Designing a minibinder against a Pseudomonas aeruginosa gp53-like domain

The site on the gp53-like domain-containing protein of Pseudomonas aeruginosa poses a mixed chemical problem. Its β-strands present hydrophobic side chains beside small polar residues and exposed backbone, with charged groups nearby. A binder has to cover the nonpolar surface while supplying partners for the polar groups it buries. All structures and binding effects here were computed, and none has been tested experimentally.

Target sequence: CQSGVWQQLGAGDLAVFGDDGYTKLPSGLIIQWGSKAVSGAAVTTVPLPMCFPIRLFSATASLEIAGYAGNASERYISGSSNCSITFTTYNNIGRVAYMAIGY

Starting binder, 76 residues: MKELLKELEELLKEMIKLEKEGHISGPNLYDFKSGEPIMSEEEFEKIYKTPKARRLARRLAKLHEEFMEKMEEMRR

The two are predicted to dock like this:
């Protein structure tokens, strides 16, 4: 089902690895997504499903809190590269879901 | 999902152009929530230096969230 939707939208290359994945669109845009369990004060570098050939242009994240609600205004993404996103968490327990766009 | 991806493509083309023109000071668009940046207005204006750049950044944040929401729907 999911791959059929991407093909219908013109995706040229699609990979899905559980909750993670990427798709390449005809324009050259690459969209990647995933999630990572996080706990407490930590710096976590998560490899993207693929490396952006040129650069990561934008990324966003949201926190799915499993037990204790943290400050909703906290910034979670603290760094990136063509191949990874780095998260900094302070007092959070749960999962960080992310999306990255680049080319 | 089709219109969302089309809007993302068009928006990114415009934002990349603004970045090349010096109106956006970096490639790292982190931590948007509910269409609003998770940063002070002062920090936001330092990165997105024109009213147009700021409008597009806020729109991008909303499209990012819409994408994540639709991905959750597609997984059901």
């Amino acid at each position: 089902c999911q791959s059929g939707v991407w093909q219908q939208l013109g995706a040229g290359d699609l990979a899905v690895f559980g909750d993670d994945g990427y798709t390449k669109l005809p324009s050259g845009l690459i969209i990647q997504w995933g999630s990572k369990a996080v706990s407490g004060a930590a710096v976590t570098t998560v490899p993207l499903p693929m490396c952006f050939p040129i650069r990561l242009f934008s990324a966003t994240a949201s926190l799915e809190i499993a037990g204790y609600a943290g400050n909703a205004s906290e910034r979670y993404i603290s760094g990136s590269s063509n191949c990874s996103i780095t998260f900094t968490t302070y007092n959070n327990i749960g999962r960080v879901a992310y999306m990255a766009i680049g080319y | 999902m089709k219109e969302l991806l089309k809007e993302l493509e068009e928006l990114l083309k415009e934002m990349i152009k603004l970045e090349k023109e010096g109106h956006i000071s970096g490639p790292n668009l982190y931590d948007f929530k509910s269409g609003e940046p998770i940063m002070s207005e002062e920090e936001f204006e330092k990165i997105y230096k024109t009213p147009k750049a700021r409008r597009l950044a806020r729109r991008l944040a909303k499209l990012h969230e819409e994408f994540m929401e639709k991905m959750e729907e597609m997984r059901r």

Each variant was made from the best design so far, called the reference, and compared with it. All changes were in the binder.

The first variant carried N28I, at a loop asparagine that only grazed target F57. It was predicted to bind about as well as the start and was not kept. Isoleucine lay against target S58 and formed backbone hydrogen bonds with F57 and A59, but binder D31 lost its contacts with target Y76, so gains and losses may have cancelled.

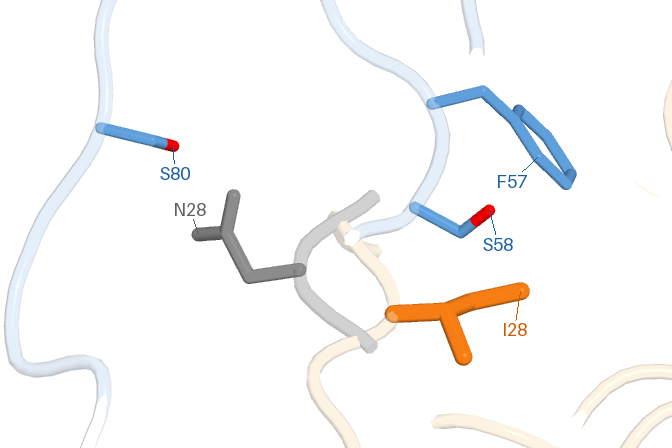
N28I near target F57, S58 and S80, with the old side chain in gray, the new one in orange and target residues in blue. In every panel, a dashed line is a polar contact in that particular model; a bond that most other predictions lack is treated as absent in the text.

I38V shortened a loop residue that rested on target S73. No change in affinity was expected, and the reference stood. Valine traded that contact for a backbone hydrogen bond to target R75, apparently an even exchange.

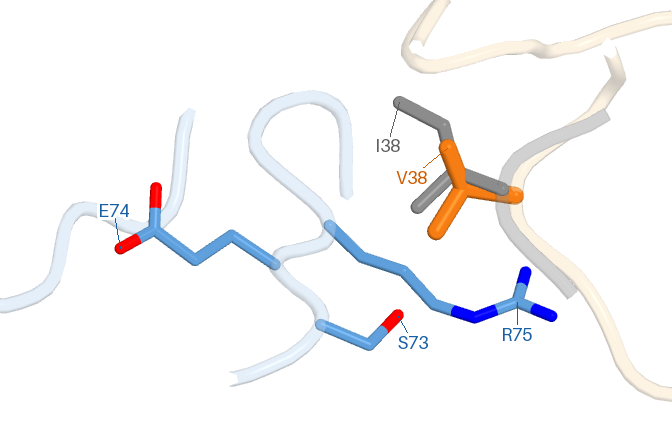
I38V beside target S73, E74 and R75.

In the first helix, L12V altered a leucine seated against target L29, F57 and I101. The change was predicted to stabilize the complex, and this variant became the reference. Valine reached the same hydrophobic partners, while binder Y30 and H64 gained contacts with target T60 and binder L29 met target I77. The shorter side chain may have let the rest of the binder settle more closely onto the strands.

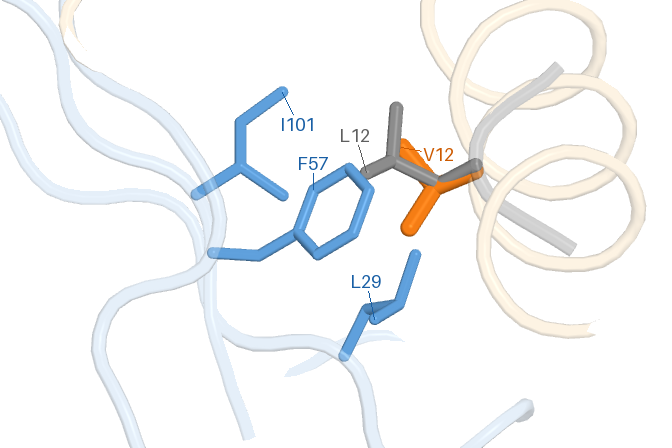
L12V among target L29, F57 and I101.

D31M replaced a strand aspartate that formed a salt bridge with target R75 and hydrogen bonds to the backbone of Y76 and I77. It was computed to be neutral and was left behind. Methionine lay against target E74 and R75 without those bonds. Exposed polar interactions compete with water, which may be why packing could substitute.

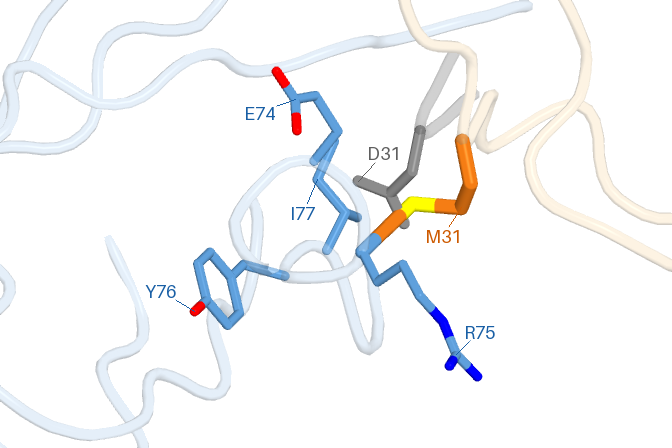
D31M with target E74, R75, Y76 and I77.

N28I was tried on this reference too, where the asparagine touched target F57 and S58 and hydrogen-bonded to the backbone of F57 and A59. Predicted binding stayed level, and asparagine remained. Isoleucine retained only a backbone bond with target F57, though small contacts gained elsewhere may have compensated.

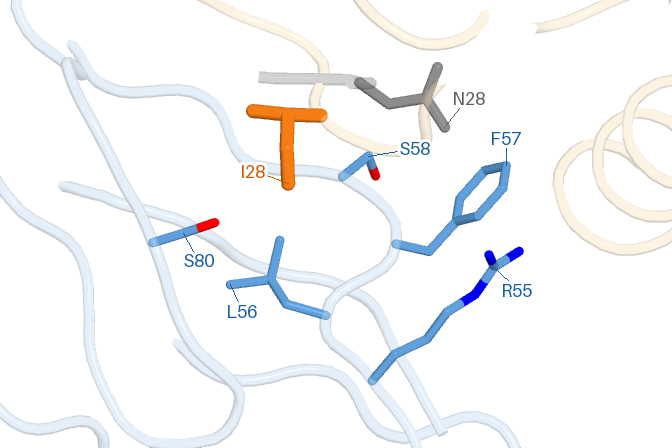
N28I near target R55, L56, F57, S58 and S80.

F32V changed a strand phenylalanine that had no persistent target contact in the reference. This was expected to enhance affinity, and it was carried forward with L12V. Valine sat against target T60 and made a backbone hydrogen bond with A61, while binder L8 shifted from target I101 to I31 and M99. Valine favors β-strand geometry, so it plausibly helped the binder's strand pair with the target's.

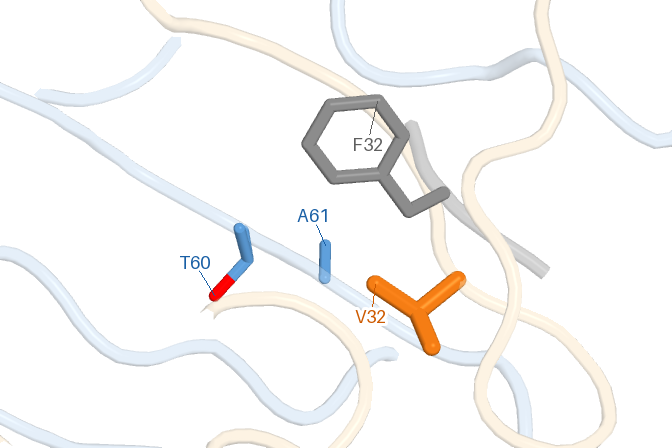
F32V next to target T60 and A61.

E9D and N28Y came together. In the first helix, E9 touched target L25 and hydrogen-bonded to both the side chain and backbone of S27; N28 lay along target F57, S58 and A59. The pair was predicted to bind worse and was dropped. Aspartate lost the bond to the backbone of target S27, and tyrosine lost the one to the backbone of F57. Either loss could have mattered.

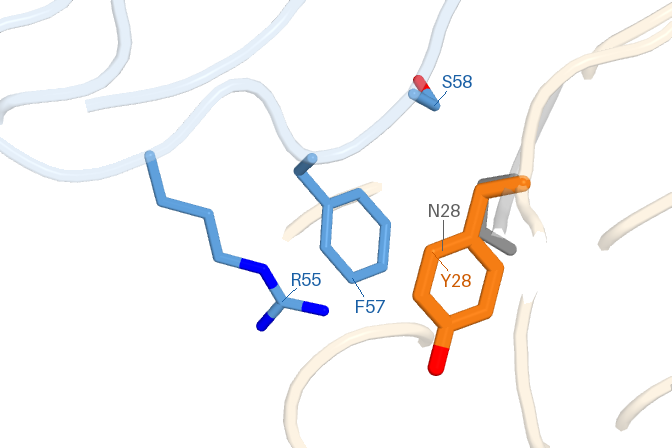
N28Y with target R55, F57 and S58.

Another variant returned to N28I alone, again replacing the asparagine against target F57, S58 and A59. Affinity was expected to be essentially unchanged, so the reference held. Isoleucine preserved the packing and the backbone bond with target A59, suggesting that the asparagine's bond to F57 was dispensable.

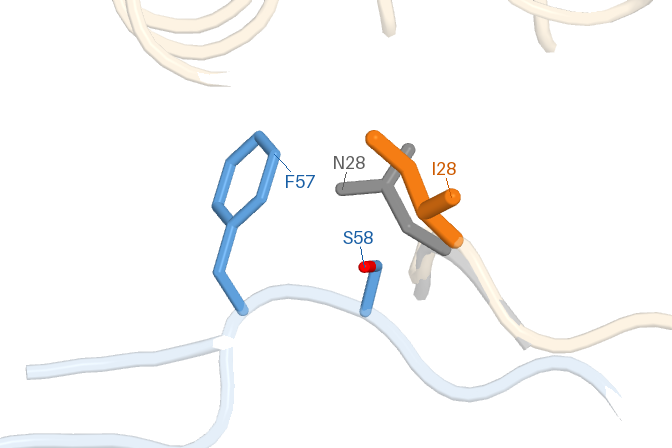
N28I against target F57 and S58.

Near the end of the binder's third helix, R75I removed an arginine that formed a salt bridge with target D19 and a hydrogen bond to its backbone. The change was computed to be unfavorable and was not adopted. Isoleucine still touched target D19 but could make neither bond, which probably explains the cost of placing a hydrocarbon beside this carboxylate.

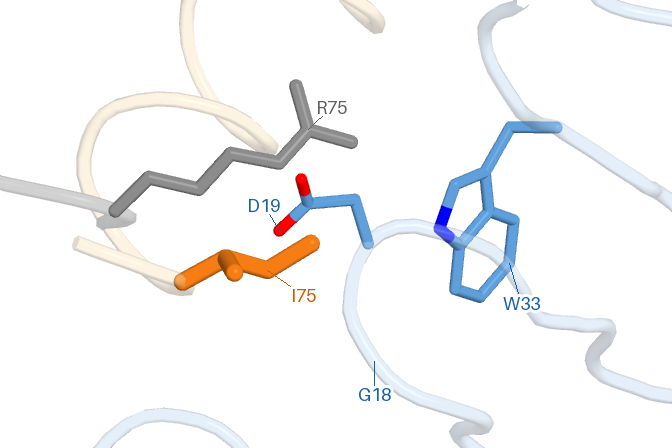
Binder R75I near target G18, D19 and W33.

E9K was combined with M68I. The glutamate engaged target L25 and S27, and the methionine, in the third helix, covered target A97, Y98 and M99. Together they were predicted to destabilize the complex and were discarded. Lysine touched target S27 without hydrogen bonding, while isoleucine kept methionine's partners and added T60 and A61. The lost bonds are a plausible cause, but so is a β-branched residue within the helix.

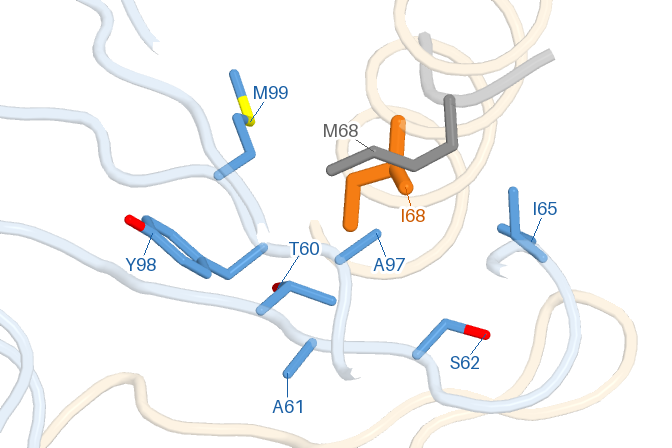
M68I with target T60, A61, S62, A97, Y98 and M99.

K2E and M39Q altered peripheral residues: K2 in the first helix brushed target Q8 and L9, and M39 in a loop brushed target R75. This variant was expected to reduce affinity and went no further. Glutamate only skimmed target Q8, and glutamine made no lasting contact. Such marginal contacts do not readily explain the result.

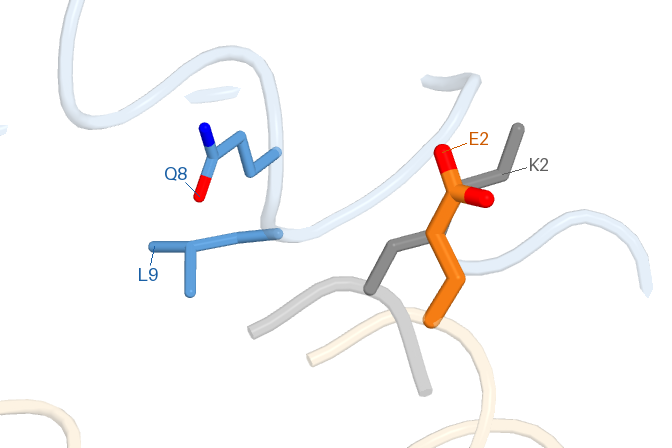
K2E near target Q8 and L9.

H64F replaced a third-helix histidine that hydrogen-bonded to target T60 and S62 and pressed against A61, Y98 and M99. The predicted stability of the complex hardly moved, and histidine was retained. Phenylalanine covered the same residues without hydrogen bonds, so a ring filling this space may matter more than its polarity.

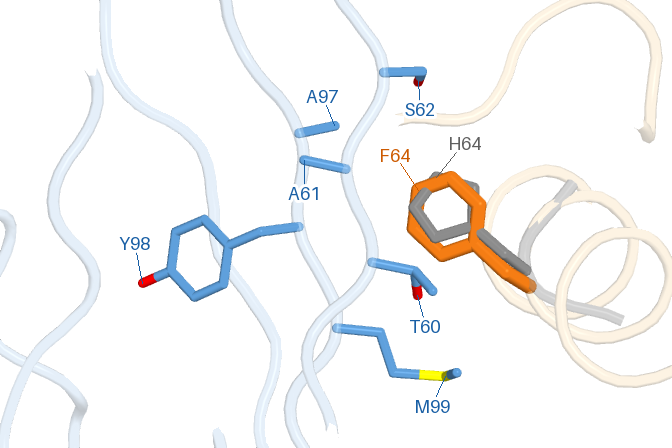
H64F among target T60, A61, S62, A97, Y98 and M99.

N28V put valine in place of the loop asparagine bordering target F57, S58 and A59. It was predicted to bind much worse and was rejected. Valine kept the packing and the backbone bond with target A59, but binder K33 and I38 lost interactions with target E74 and R75. The local contacts do not explain so large a penalty, since isoleucine, also nonpolar and β-branched, had made the same ones at no predicted cost.

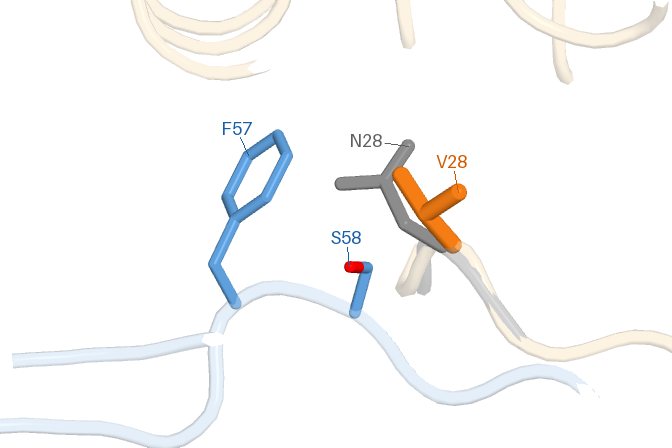
N28V against target F57 and S58.

L29I and M74L were made together. In the binder's strand, L29 rested on target A59, I77, G79 and S80, while M74 in the third helix touched target V5 and W6. The combination was computed to be unfavorable, leaving the reference in place. Isoleucine met only target L56 and I77, and the new leucine only V5. Poorer packing at either position could have been responsible.

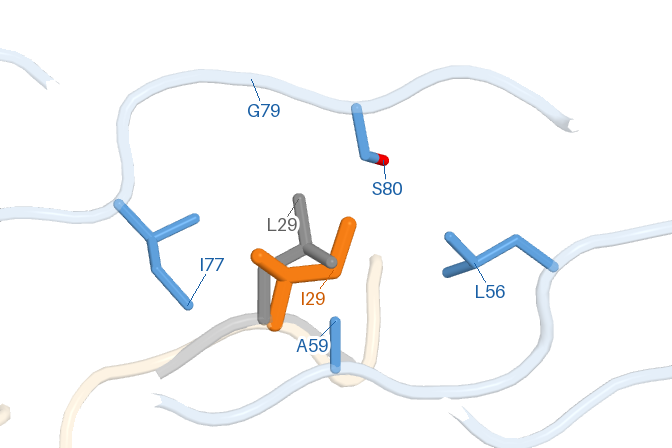
Binder L29I with target L56, A59, I77, G79 and S80.

S34D was paired with I38V, both in loop positions. S34 had no stable target contact, whereas I38 now touched target E74 and R75 and hydrogen-bonded to the latter through its backbone. The variant was predicted to bind better and became the reference. Aspartate made no persistent contact either, valine kept only its packing on target R75, and binder E19 gained contact with target F57. These contacts give no clear reason for the gain. I38V alone had been neutral in the starting design, but that different background prevents crediting S34D alone.

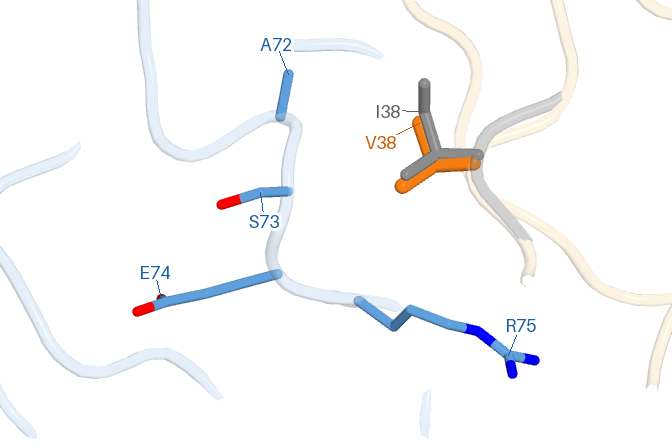
I38V beside target A72, S73, E74 and R75.

M1W and N28Q changed the N-terminal methionine, which had no regular target contact, and the asparagine along target F57, S58 and A59. They were expected to reduce affinity and were not kept. Tryptophan found no steady partner, while glutamine preserved the local contacts and added a backbone bond with target F57. The contacts leave the decline unexplained.

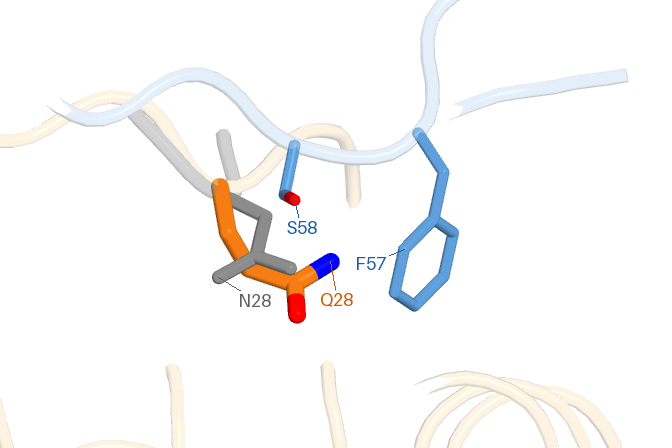
N28Q against target F57 and S58.

E72K and M74L both lay in the third helix, where E72 sat near the like-charged target E64 and M74 no longer made a consistent contact. The pair was computed to be neutral, and the reference was unchanged. Lysine scarcely reached target E64, and leucine scarcely reached target L9. Any repulsion relieved may have been too weak to matter.

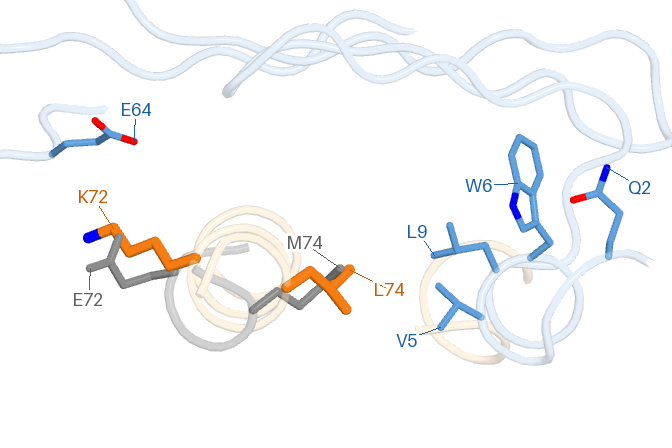
M74L and E72K with target Q2, V5, W6, L9 and E64.

E43D shortened a second-helix glutamate that formed a salt bridge with target R75. It was predicted to bind about equally well and was not carried forward. Aspartate maintained the bridge, suggesting that either carboxylate could reach the flexible arginine.

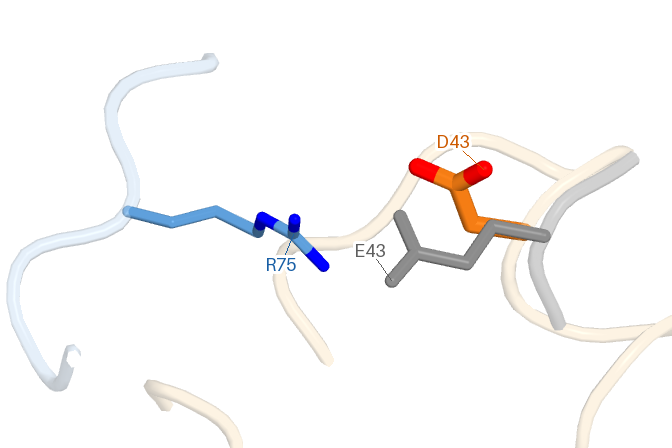
E43D with target R75.

L5F enlarged a first-helix leucine that touched target T23. No appreciable change in affinity was expected, and leucine stayed. The ring also reached target L25, I31 and W33, so there was room for it, but the contacts do not show why the extra coverage brought no gain.

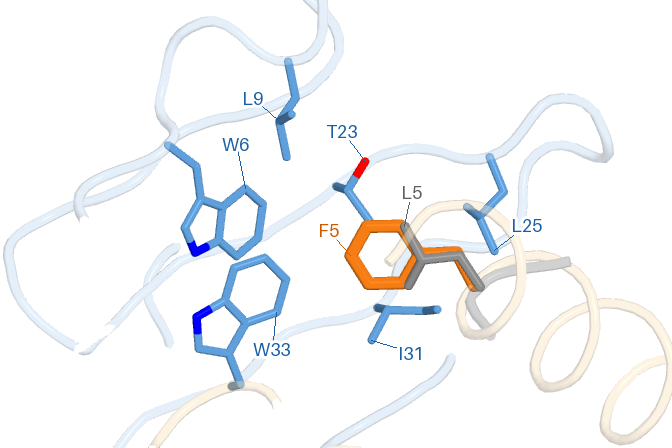
L5F among target W6, L9, T23, L25, I31 and W33.

The best design overall carried L12V, F32V, S34D and I38V. It was predicted to bind much better than the start, and its interface was modeled with confidence.

Final binder: MKELLKELEELVKEMIKLEKEGHISGPNLYDVKDGEPVMSEEEFEKIYKTPKARRLARRLAKLHEEFMEKMEEMRR

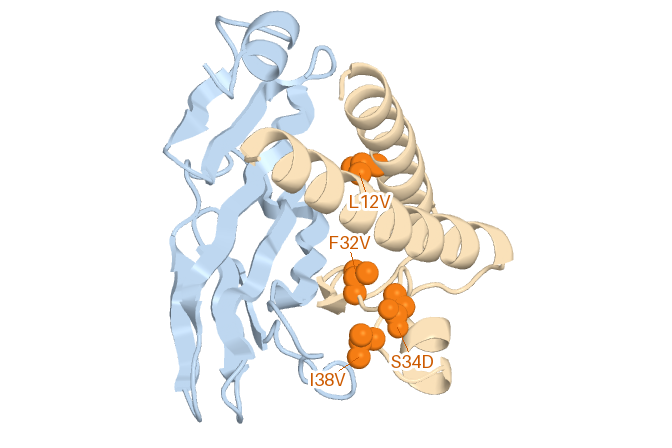
The whole final complex, with the target in pale blue, the binder in pale orange and side chains that differ from the start as orange spheres.

For this target, the predictions favored hydrophobic helix faces around a paired strand. Valine was preferred to leucine at binder position 12, against target L29, F57 and I101, and to phenylalanine at position 32, where the strand paired with target A59 and A61. Binder L8, M15, I16, F67 and M71 supplied further nonpolar cover but were never varied. Position 64 accepted either ring tried. Binder L29 and M68 packed broadly, and variants replacing them fared worse, though always with a second change present.

Among polar positions, the predictions favored arginine over isoleucine at binder 75, near target D19 and E64, and accepted either acid at 43, opposite target R75. Glutamate at 9, bonded to target S27, and the D34 and V38 combination appeared worth keeping, on evidence from paired changes only. Asparagine or isoleucine suited position 28, and valine there was the clearest thing to avoid. Extra bulk at position 5 brought no predicted benefit, so fit appeared to count for more than the amount of surface touched.